# A minibinder against a bacterial CBS domain protein

The target is a bacterial protein containing CBS domains. Its site combines helices, short strands and loops, and presents basic side chains alongside nonpolar ones.

Target sequence: MRIADILTYKGRTVHTVLPYSDVEAAVHALHGAGVGALLVCDDDGKICGIVSERDIVRALVTRGSQLLRASVADVMTRNVATCGPDDSLTHAMAQMTRGRFRHLPVLDKGELVGLVSIGDLVKHRLREMELQTGVLRDLVIAKS

Starting binder, 63 residues: MKLSEIELIDVDDDGLIFYFRYGNNIYSFDADDLWDEFDPDASDEDILRILFERFEEFVKEQQ

Backbone model:
């Protein structure tokens, strides 16, 4: 299974926010869209970072009452790794595990075409393993 | 517990909460701390095996 297959299943919509927006705007966007993360893109569409609900909760610890007025750029995760639509789920999971990040923008020839989460990857990998279980049972998977 | 006995219903992608059916019950398992504990060089198959073992342990703790 490839990343493109996940995008076919979950959709290709990516919710974004500008780096100079305040955290309050990001909170409203996360809630309104029902998503766990926003891609931070500048006016030219360049990826600057990812801001997640977890980033915001962590920033609350250090910023307290000033959090909502902080800029997204001040709380976002920088140095965003990306993947391609033809990448395997295994490769993408290895990137996330090694880098300790939970979201991966999907670029196709430099164009943003989706965003996948570690939850998406685990879900689809477990489905792949479930479908293969009938074959593996004949070969012994594990003792009970 | 075997992998074929669980049905993964959904995953909360930011909190890493797994919703699965086993028997007549639906469980919610929070893997957030577990995800941060994986060896960065672990294979996806090792990660999934460990998650399954923790599902099993979690279900036993509910009995």
């Amino acid at each position: 299974m490839r990343i493109a297959d996940i995008l076919t299943y979950k959709g290709r919509t990516v919710h974004t926010v500008l780096p100079y927006s305040d955290v309050e705007a990001a909170v409203h966007a996360l809630h309104g869209a029902g998503v766990g993360a926003l891609l931070v893109c500048d006016d030219d569409g360049k990826i600057c970072g990812i801001v997640s609900e977890r980033d915001i909760v962590r920033a609350l610890v250090t910023r307290g009452s000033q959090l909502l007025r902080a800029s997204v750029a001040d709380v976002m995760t920088r140095n965003v790794a990306t993947c391609g639509p033809d990448d395997s789920l295994t490769h993408a999971m290895a990137q996330m595990t090694r880098g300790r990040f939970r979201h991966l923008p999907v670029l196709d020839k430099g164009e943003l075409v989706g965003l996948v989460s570690i939850g998406d990857l685990v879900k689809h990998r477990l489905r792949e393993m479930e479908l293969q279980t009938g074959v593996l049972r004949d070969l012994v998977i594990a003792k009970s | 517990m075997k992998l074929s006995e669980i049905e993964l219903i959904d995953v909360d992608d930011d909190g890493l909460i797994f919703y699965f059916r086993y028997g007549n019950n639906i469980y919610s398992f929070d893997a957030d701390d577990l995800w941060d504990e994986f060896d960065p060089d672990a294979s996806d198959e090792d990660i999934l095996r460990i998650l399954f073992e923790r599902f099993e342990e979690f279900v036993k703790e509910q009995q």

The structures are predicted, and every effect on binding is a model's assessment of the interface, with nothing measured. Each mutant is made from the best binder so far, called the reference, and compared with it. Mutations are always in the binder.

Mutant 1. Leucine 51 to tyrosine, in the second helix, is disfavored by the calculation. Leucine only grazes target Val122, and the larger ring does no more. Elsewhere, binder Asp10 and Val11 replace Leu8 against target Lys123. These shifts do not clearly explain the decline.

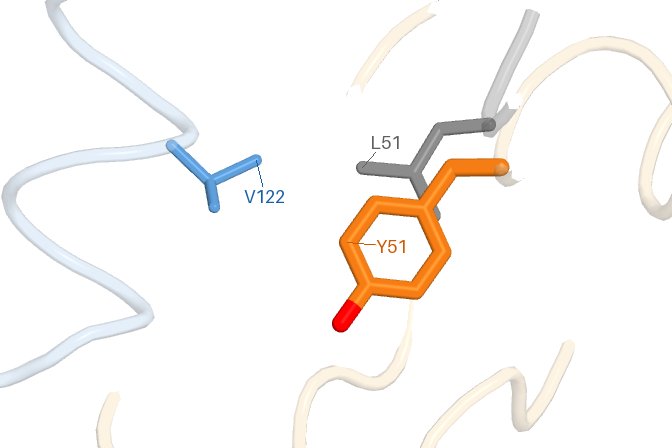
Leucine 51 to tyrosine near target Val122, with the old side chain gray, the new one orange and target residues blue. These views use one predicted model apiece and draw its polar contacts as dashes; some don't hold up in repeat predictions, and the text doesn't count them.

Mutant 2. Lysine 2 to glutamate, aspartate 36 to glutamine and phenylalanine 38 to tyrosine are together disfavored, and the model cannot place the binder reliably. In the reference, Lys2 brushes target Arg137, Asp36 in the first helix forms a salt bridge with target Arg102, and the Phe38 backbone hydrogen-bonds to target Arg100. Neutralizing Asp36 is a plausible cause, though not isolated here.

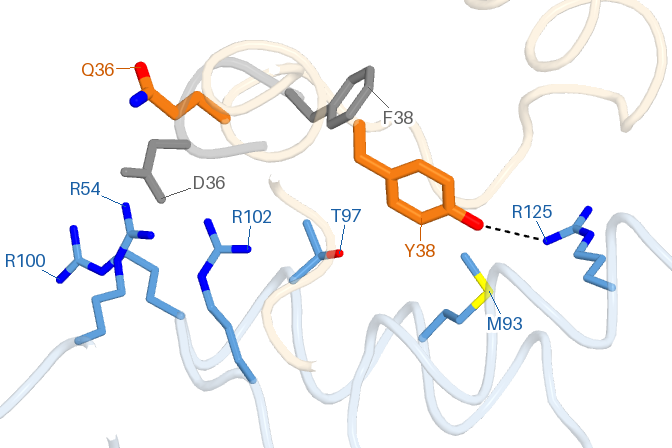
Phenylalanine 38 to tyrosine and aspartate 36 to glutamine, with target residues including Arg54, Thr97, Arg100 and Arg102.

Mutant 3. The calculation strongly disfavors aspartate 36 to alanine, which also leaves the binding mode uncertain. A methyl group cannot replace the carboxylate that pairs with target Arg102, suggesting that this ion pair helps locate the binder.

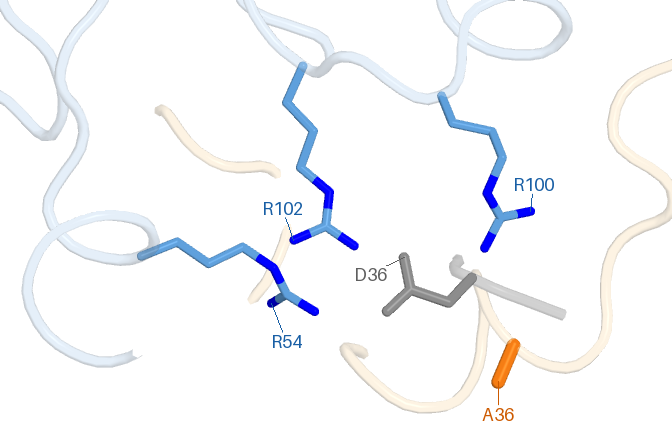
Aspartate 36 to alanine beside target Arg54, Arg100 and Arg102.

Mutant 4. The combination of aspartate 10 to glutamate, aspartate 13 to glutamine and leucine 51 to threonine is disfavored. Glu10, in the first strand, and Thr51 give up their predecessors' faint contacts with target Lys123 and Val122. Gln13, in the loop after that strand, gains a backbone hydrogen bond to target Ser117, but its neighbor Asp14 loses its hydrogen bond and packing with target Arg54. The loop may sit less well, although no single mutation can be blamed.

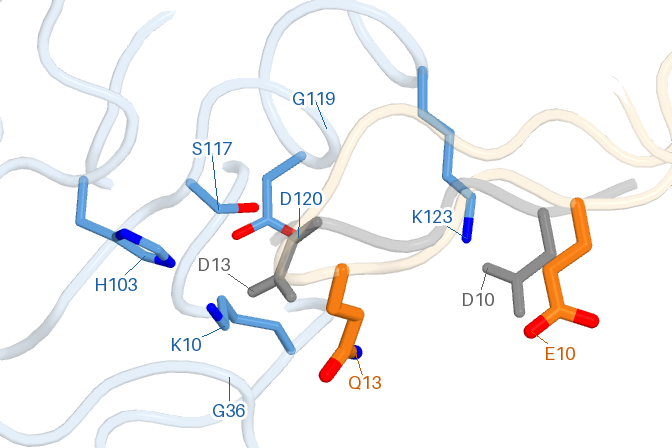
Aspartate 13 to glutamine and aspartate 10 to glutamate, with target residues including His103, Ser117 and Lys123.

Mutant 5. Leucine 16 to alanine, aspartate 44 to glutamate and leucine 48 to tyrosine are jointly favored by the calculation, and this mutant becomes the reference. Ala16 gives up the loop leucine's packing against target Ile118. In the second helix, Glu44 preserves the hydrogen bond to target Thr90 and the salt bridge to Arg125, while Tyr48 rests on target Val122 and Arg125, where leucine met Arg125, Leu126 and Met129. The binder also shifts, letting its Asp13 hydrogen-bond to target His103. The gain may come from this reseating and belongs to the set as a whole.

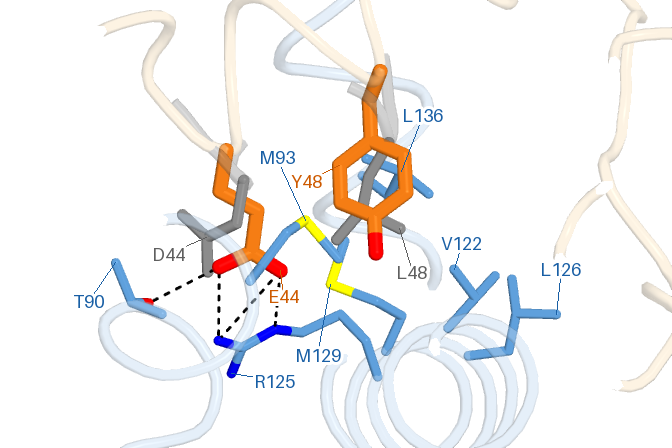
Aspartate 44 to glutamate and leucine 48 to tyrosine, with target residues including Thr90, Met93, Val122 and Arg125.

Mutant 6. Glutamate 44 to asparagine is disfavored. The shorter, neutral amide still touches target Thr90 and Met93 but cannot form the salt bridge with Arg125. Binder Asp13 also loses its hydrogen bonds to target His103 and Ser117. Since both aspartate and glutamate at position 44 pair with the arginine, the missing charge is a likely cause.

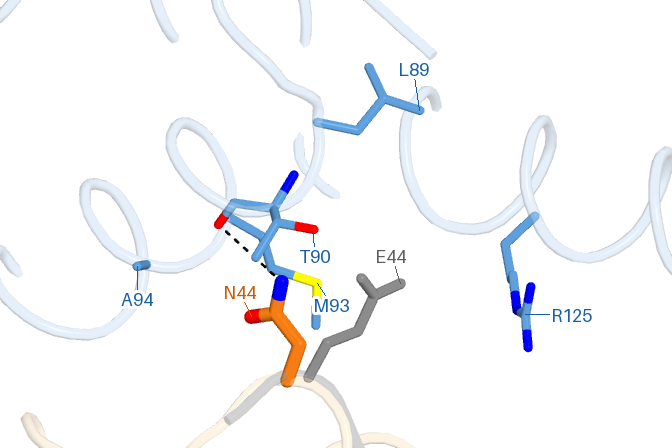
Glutamate 44 to asparagine near target Thr90, Met93 and Arg125.

Mutant 7. The calculation disfavors glutamate 45 to aspartate combined with isoleucine 47 to aspartate, both in the second helix. Asp45 gains a salt bridge with target Arg125, but Asp47 abandons the isoleucine's packing on target Met93, and binder Asp36 loses its ion pairs with target Arg54 and Arg102. A charge in place of a hydrophobic helix residue may unsettle the binder's fit.

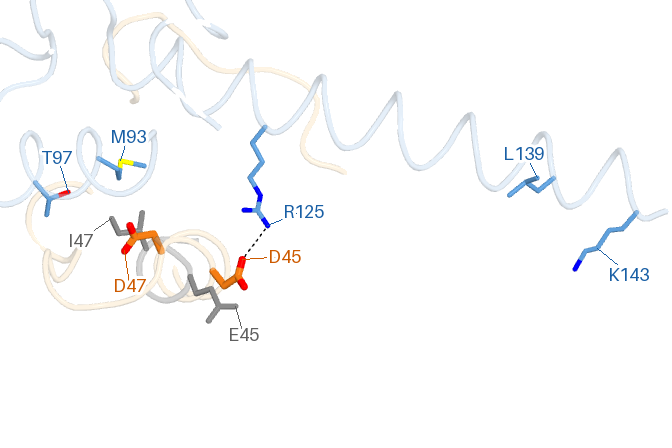
Glutamate 45 to aspartate and isoleucine 47 to aspartate, with target residues including Met93, Thr97 and Arg125.

Mutant 8. Leucine 8 to phenylalanine, in the first strand, is favored and is carried into the new reference. Leucine lies against target Leu126, whereas phenylalanine also reaches Lys123 and Arg127, and its backbone hydrogen-bonds to target Glu130. Next to it, binder Ile9 gains a backbone hydrogen bond to target Arg127, and Asp10 a salt bridge to target Lys123. Lysine and arginine have long nonpolar stems, and a broad ring lying across them probably steadies the strand.

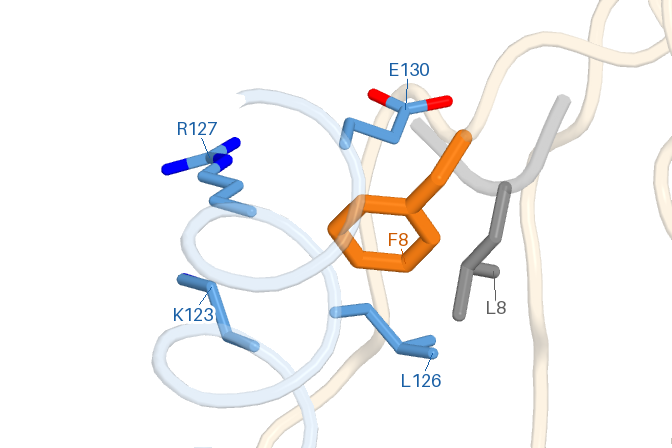
Leucine 8 to phenylalanine with target Lys123, Leu126, Arg127 and Glu130, the old binder laid onto the new pose.

Mutant 9. Aspartate 36 to glutamine, now alone, is strongly disfavored by the calculation. In this reference the aspartate pairs with target Arg54 and Arg102, and its backbone hydrogen-bonds to Arg100. Glutamine only skims these arginines, and the distant binder Phe8 loses some contacts too. A polar group without a charge appears insufficient here.

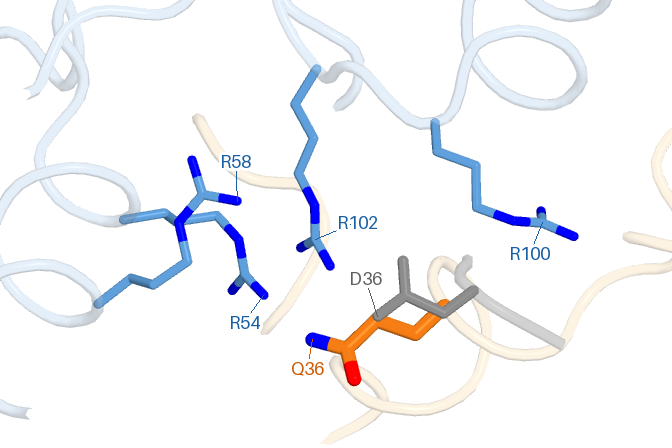
Aspartate 36 to glutamine among target Arg54, Arg58, Arg100 and Arg102.

Mutant 10. With aspartate 14 to alanine, the calculation strongly disfavors the binder and finds no dependable placement. This loop aspartate packs on target Arg54 and hydrogen-bonds through its backbone to Arg102. It also lies near the like charge of target Glu53, so removing it might seem helpful. Its fit against the arginine, or its role in shaping the loop, apparently outweighs any repulsion.

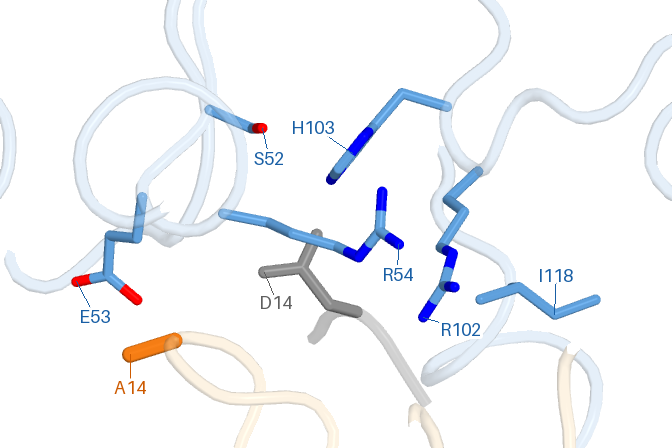
Aspartate 14 to alanine, laid onto the earlier pose, with target residues including Glu53, Arg54 and Arg102.

Mutant 11. Aspartate 12 to serine is heavily disfavored, leaving the complex poorly defined. The aspartate ends the first strand and makes only marginal contact with target Gly119, so the contacts do not explain the result. It may support the adjoining turn, as aspartates often do.

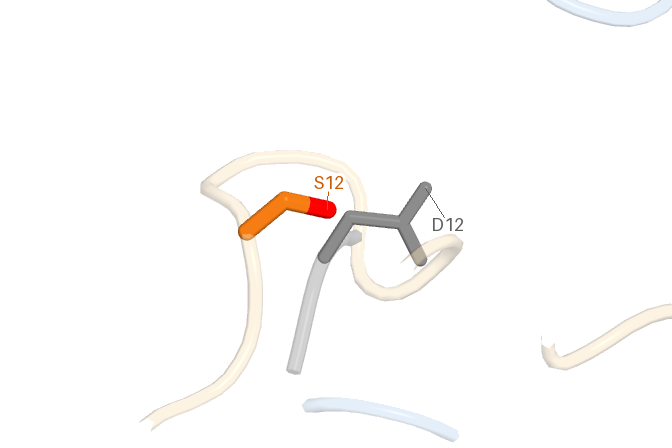
Aspartate 12 to serine, with no target residue near enough to be drawn.

Mutant 12. The calculation strongly disfavors glycine 15 to asparagine and yields no convincing arrangement of the chains. The glycine sits in the same loop, just within reach of target Ile118 and Gly119. A side chain here may crowd the target or strain the turn.

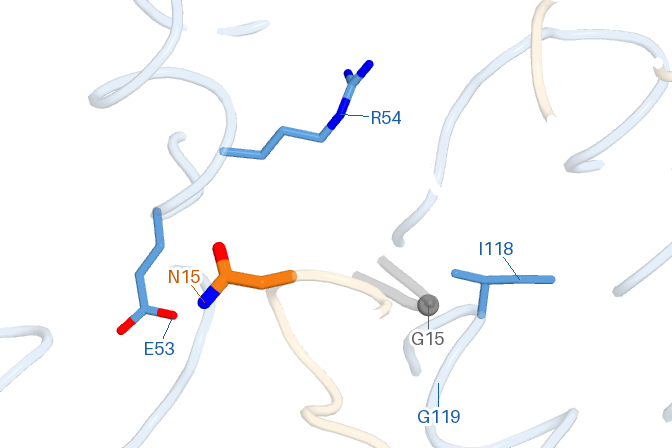
Glycine 15 to asparagine, laid onto the earlier pose, near target Glu53, Arg54, Ile118 and Gly119.

Mutant 13. Aspartate 36 to glutamate is essentially neutral in the calculation, and the reference stands. Glutamate retains the salt bridges to target Arg54 and Arg102 and the backbone hydrogen bond to Arg100. Read with the alanine and glutamine mutants, this suggests that charge matters more than length, perhaps because the flexible arginines can adjust.

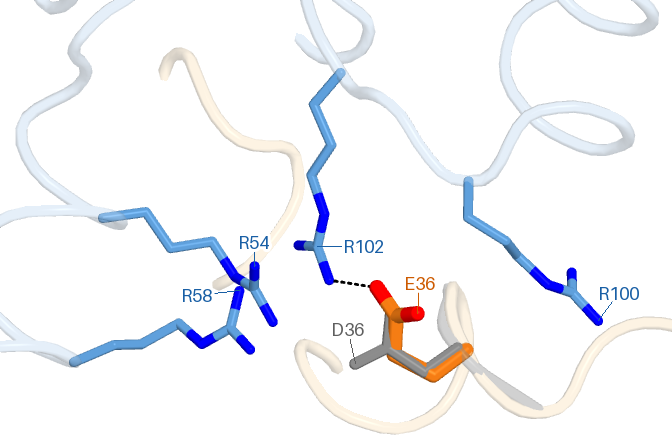
Aspartate 36 to glutamate among target Arg54, Arg58, Arg100 and Arg102.

Mutant 14. Aspartate 32 to histidine, phenylalanine 38 to methionine and isoleucine 47 to leucine are strongly disfavored as a group. His32, in the first helix, keeps a backbone hydrogen bond to target Arg102 but forfeits the salt bridges with Arg54 and Arg102. Met38 preserves the backbone bond to target Arg100, while Leu47 meets target Met93 only lightly. The lost carboxylate is the likeliest cause, though it is not tested alone.

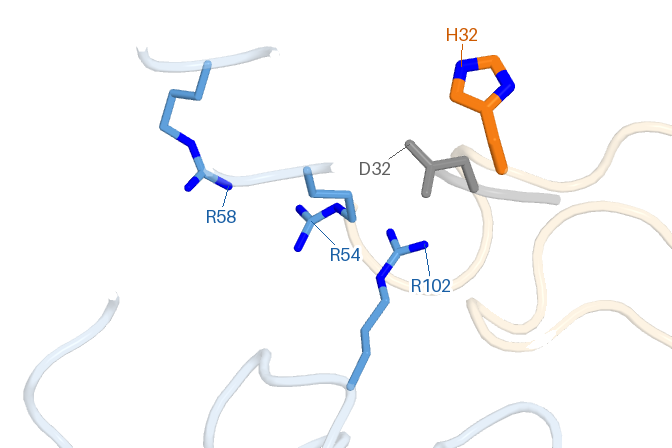
Aspartate 32 to histidine beside target Arg54, Arg58 and Arg102.

Mutant 15. Proline 40 to phenylalanine, in the loop between the helices, is disfavored by the calculation. Both residues pack against target Arg98, but in the mutant the backbones of binder Trp35 and Asp36 lose their hydrogen bonds to target Arg100. Proline's rigidity may help hold this stretch in position.

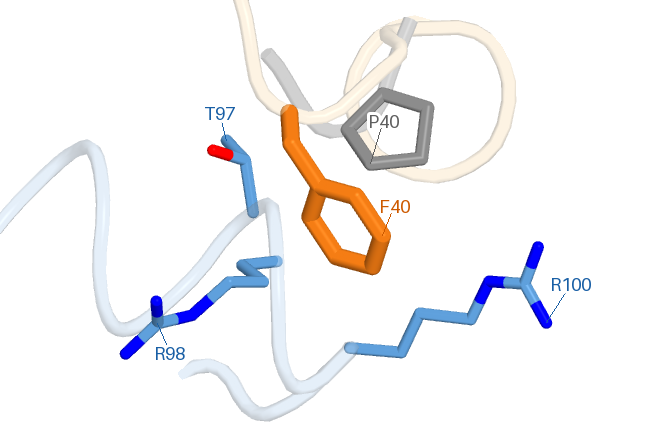
Proline 40 to phenylalanine near target Thr97, Arg98 and Arg100.

Mutant 16. Isoleucine 6 to lysine with glutamate 7 to asparagine makes little difference to the calculation and is not kept. Neither original strand residue engages the target firmly. Lys6 approaches the like charge of target Arg137, and Asn7 loses a faint contact with target Glu130. New packing by binder Glu5 on target Leu126, Met129 and Glu130 may offset contacts lost by binder Leu3, Phe8 and Asp10.

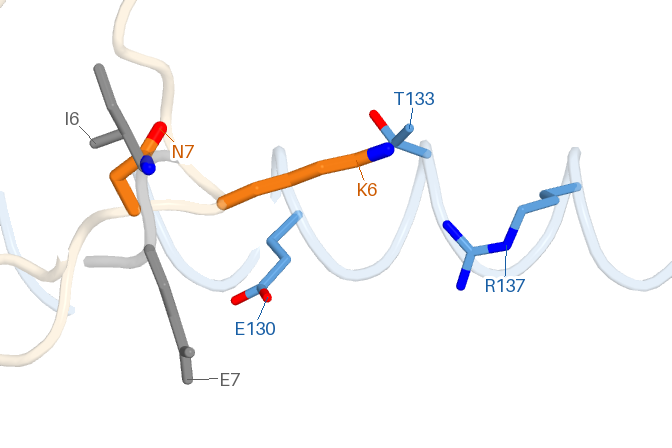
Isoleucine 6 to lysine and glutamate 7 to asparagine near target Glu130, Thr133 and Arg137, the old binder laid onto the new pose.

Mutant 17. Pairing leucine 3 to glutamate with aspartate 13 to methionine is strongly disfavored, and the binder's position becomes uncertain. Leu3 normally packs on target Val140, a poor partner for a charge. Asp13 hydrogen-bonds to target His103 and Ser117, and its backbone to that of Gly119. Methionine would relieve the like charge near target Asp120 but cannot reproduce a carboxylate's hydrogen bonds. Either mutation could be responsible.

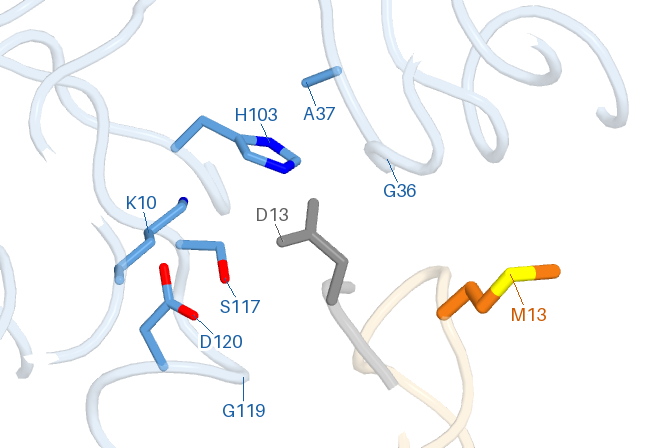
Aspartate 13 to methionine, laid onto the earlier pose, with target residues including His103, Ser117, Gly119 and Asp120.

Mutant 18. Glutamate 45 to aspartate, on its own, is neither favored nor disfavored, and glutamate stays. The shorter side chain loses contact with target Leu139, while binder Tyr48 gains packing on target Arg125. This tolerance points to Asp47 as the liability in mutant 7, although the reference has since changed.

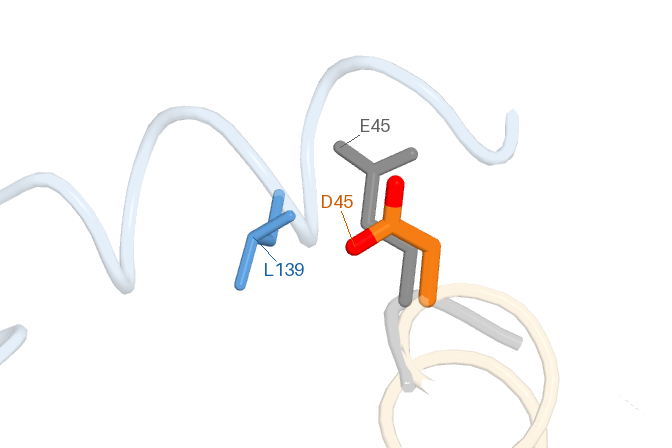
Glutamate 45 to aspartate near target Leu139.

Mutant 19. The calculation favors isoleucine 17 to threonine together with phenylalanine 38 to leucine, giving a new reference. Position 17, in the second strand, has no lasting target contact in either form. Leu38 keeps the backbone hydrogen bond to target Arg100 and adds packing on Thr97, although binder Ile47 leaves target Met93 and Asp36 loses its backbone bond to Arg100. Leucine may fit this edge better, but an indirect effect of Thr17 cannot be excluded.

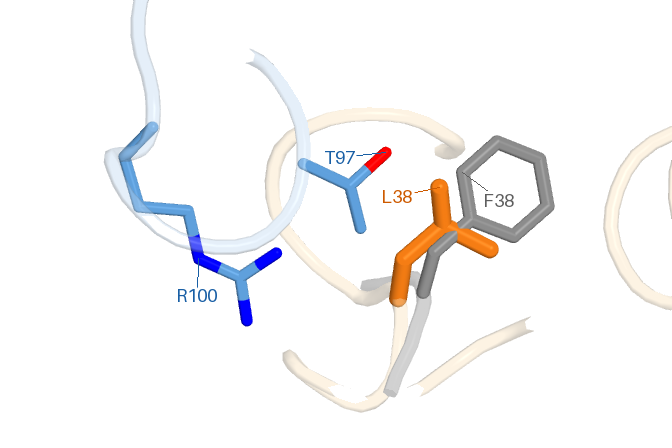
Phenylalanine 38 to leucine beside target Thr97 and Arg100.

Mutant 19 is the best design overall, carrying Phe8, Ala16, Thr17, Leu38, Glu44 and Tyr48. The calculation favors it strongly over the start, and its interface is predicted with confidence.

Final binder: MKLSEIEFIDVDDDGATFYFRYGNNIYSFDADDLWDELDPDASEEDIYRILFERFEEFVKEQQ

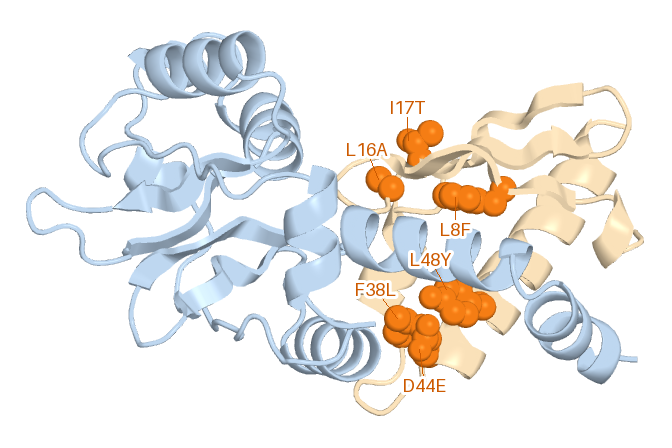
The final complex, target pale blue and binder pale orange, with side chains that differ from the start as orange spheres.

The predictions favor a binder that answers this target's arginines with carboxylates. Binder Asp32 and either acid at position 36 pair with target Arg54 and Arg102, and Glu44 pairs with target Arg125. The evidence is most direct at positions 36 and 44. The modelled interface also joins binder Asp10 to target Lys123 and Arg127, Asp41 to target Arg98, and Glu56 to target Lys143.

Nonpolar packing complements these charges. The calculation prefers phenylalanine to leucine at binder position 8, across target Lys123, Leu126 and Arg127. In the final model, binder Trp35 covers target Ile118 and Val122, Tyr48 lies on target Met93, Leu126 and Met129, and Leu3 and Phe52 meet target Val140. Leu38 adds contact with target Thr97, though it and Tyr48 are favored only in combination with other mutations.

Finally, the predictions favor preserving the binder's turn from Asp12 to Gly15, which presents Asp13 to target His103 and Ser117, and keeping Pro40. They argue against neutralizing the acids at positions 36 and 44, adding an aromatic ring at 40 or 51 and, less certainly, placing a charge at 47. Sparse contact with the target does not by itself make a residue safe to change.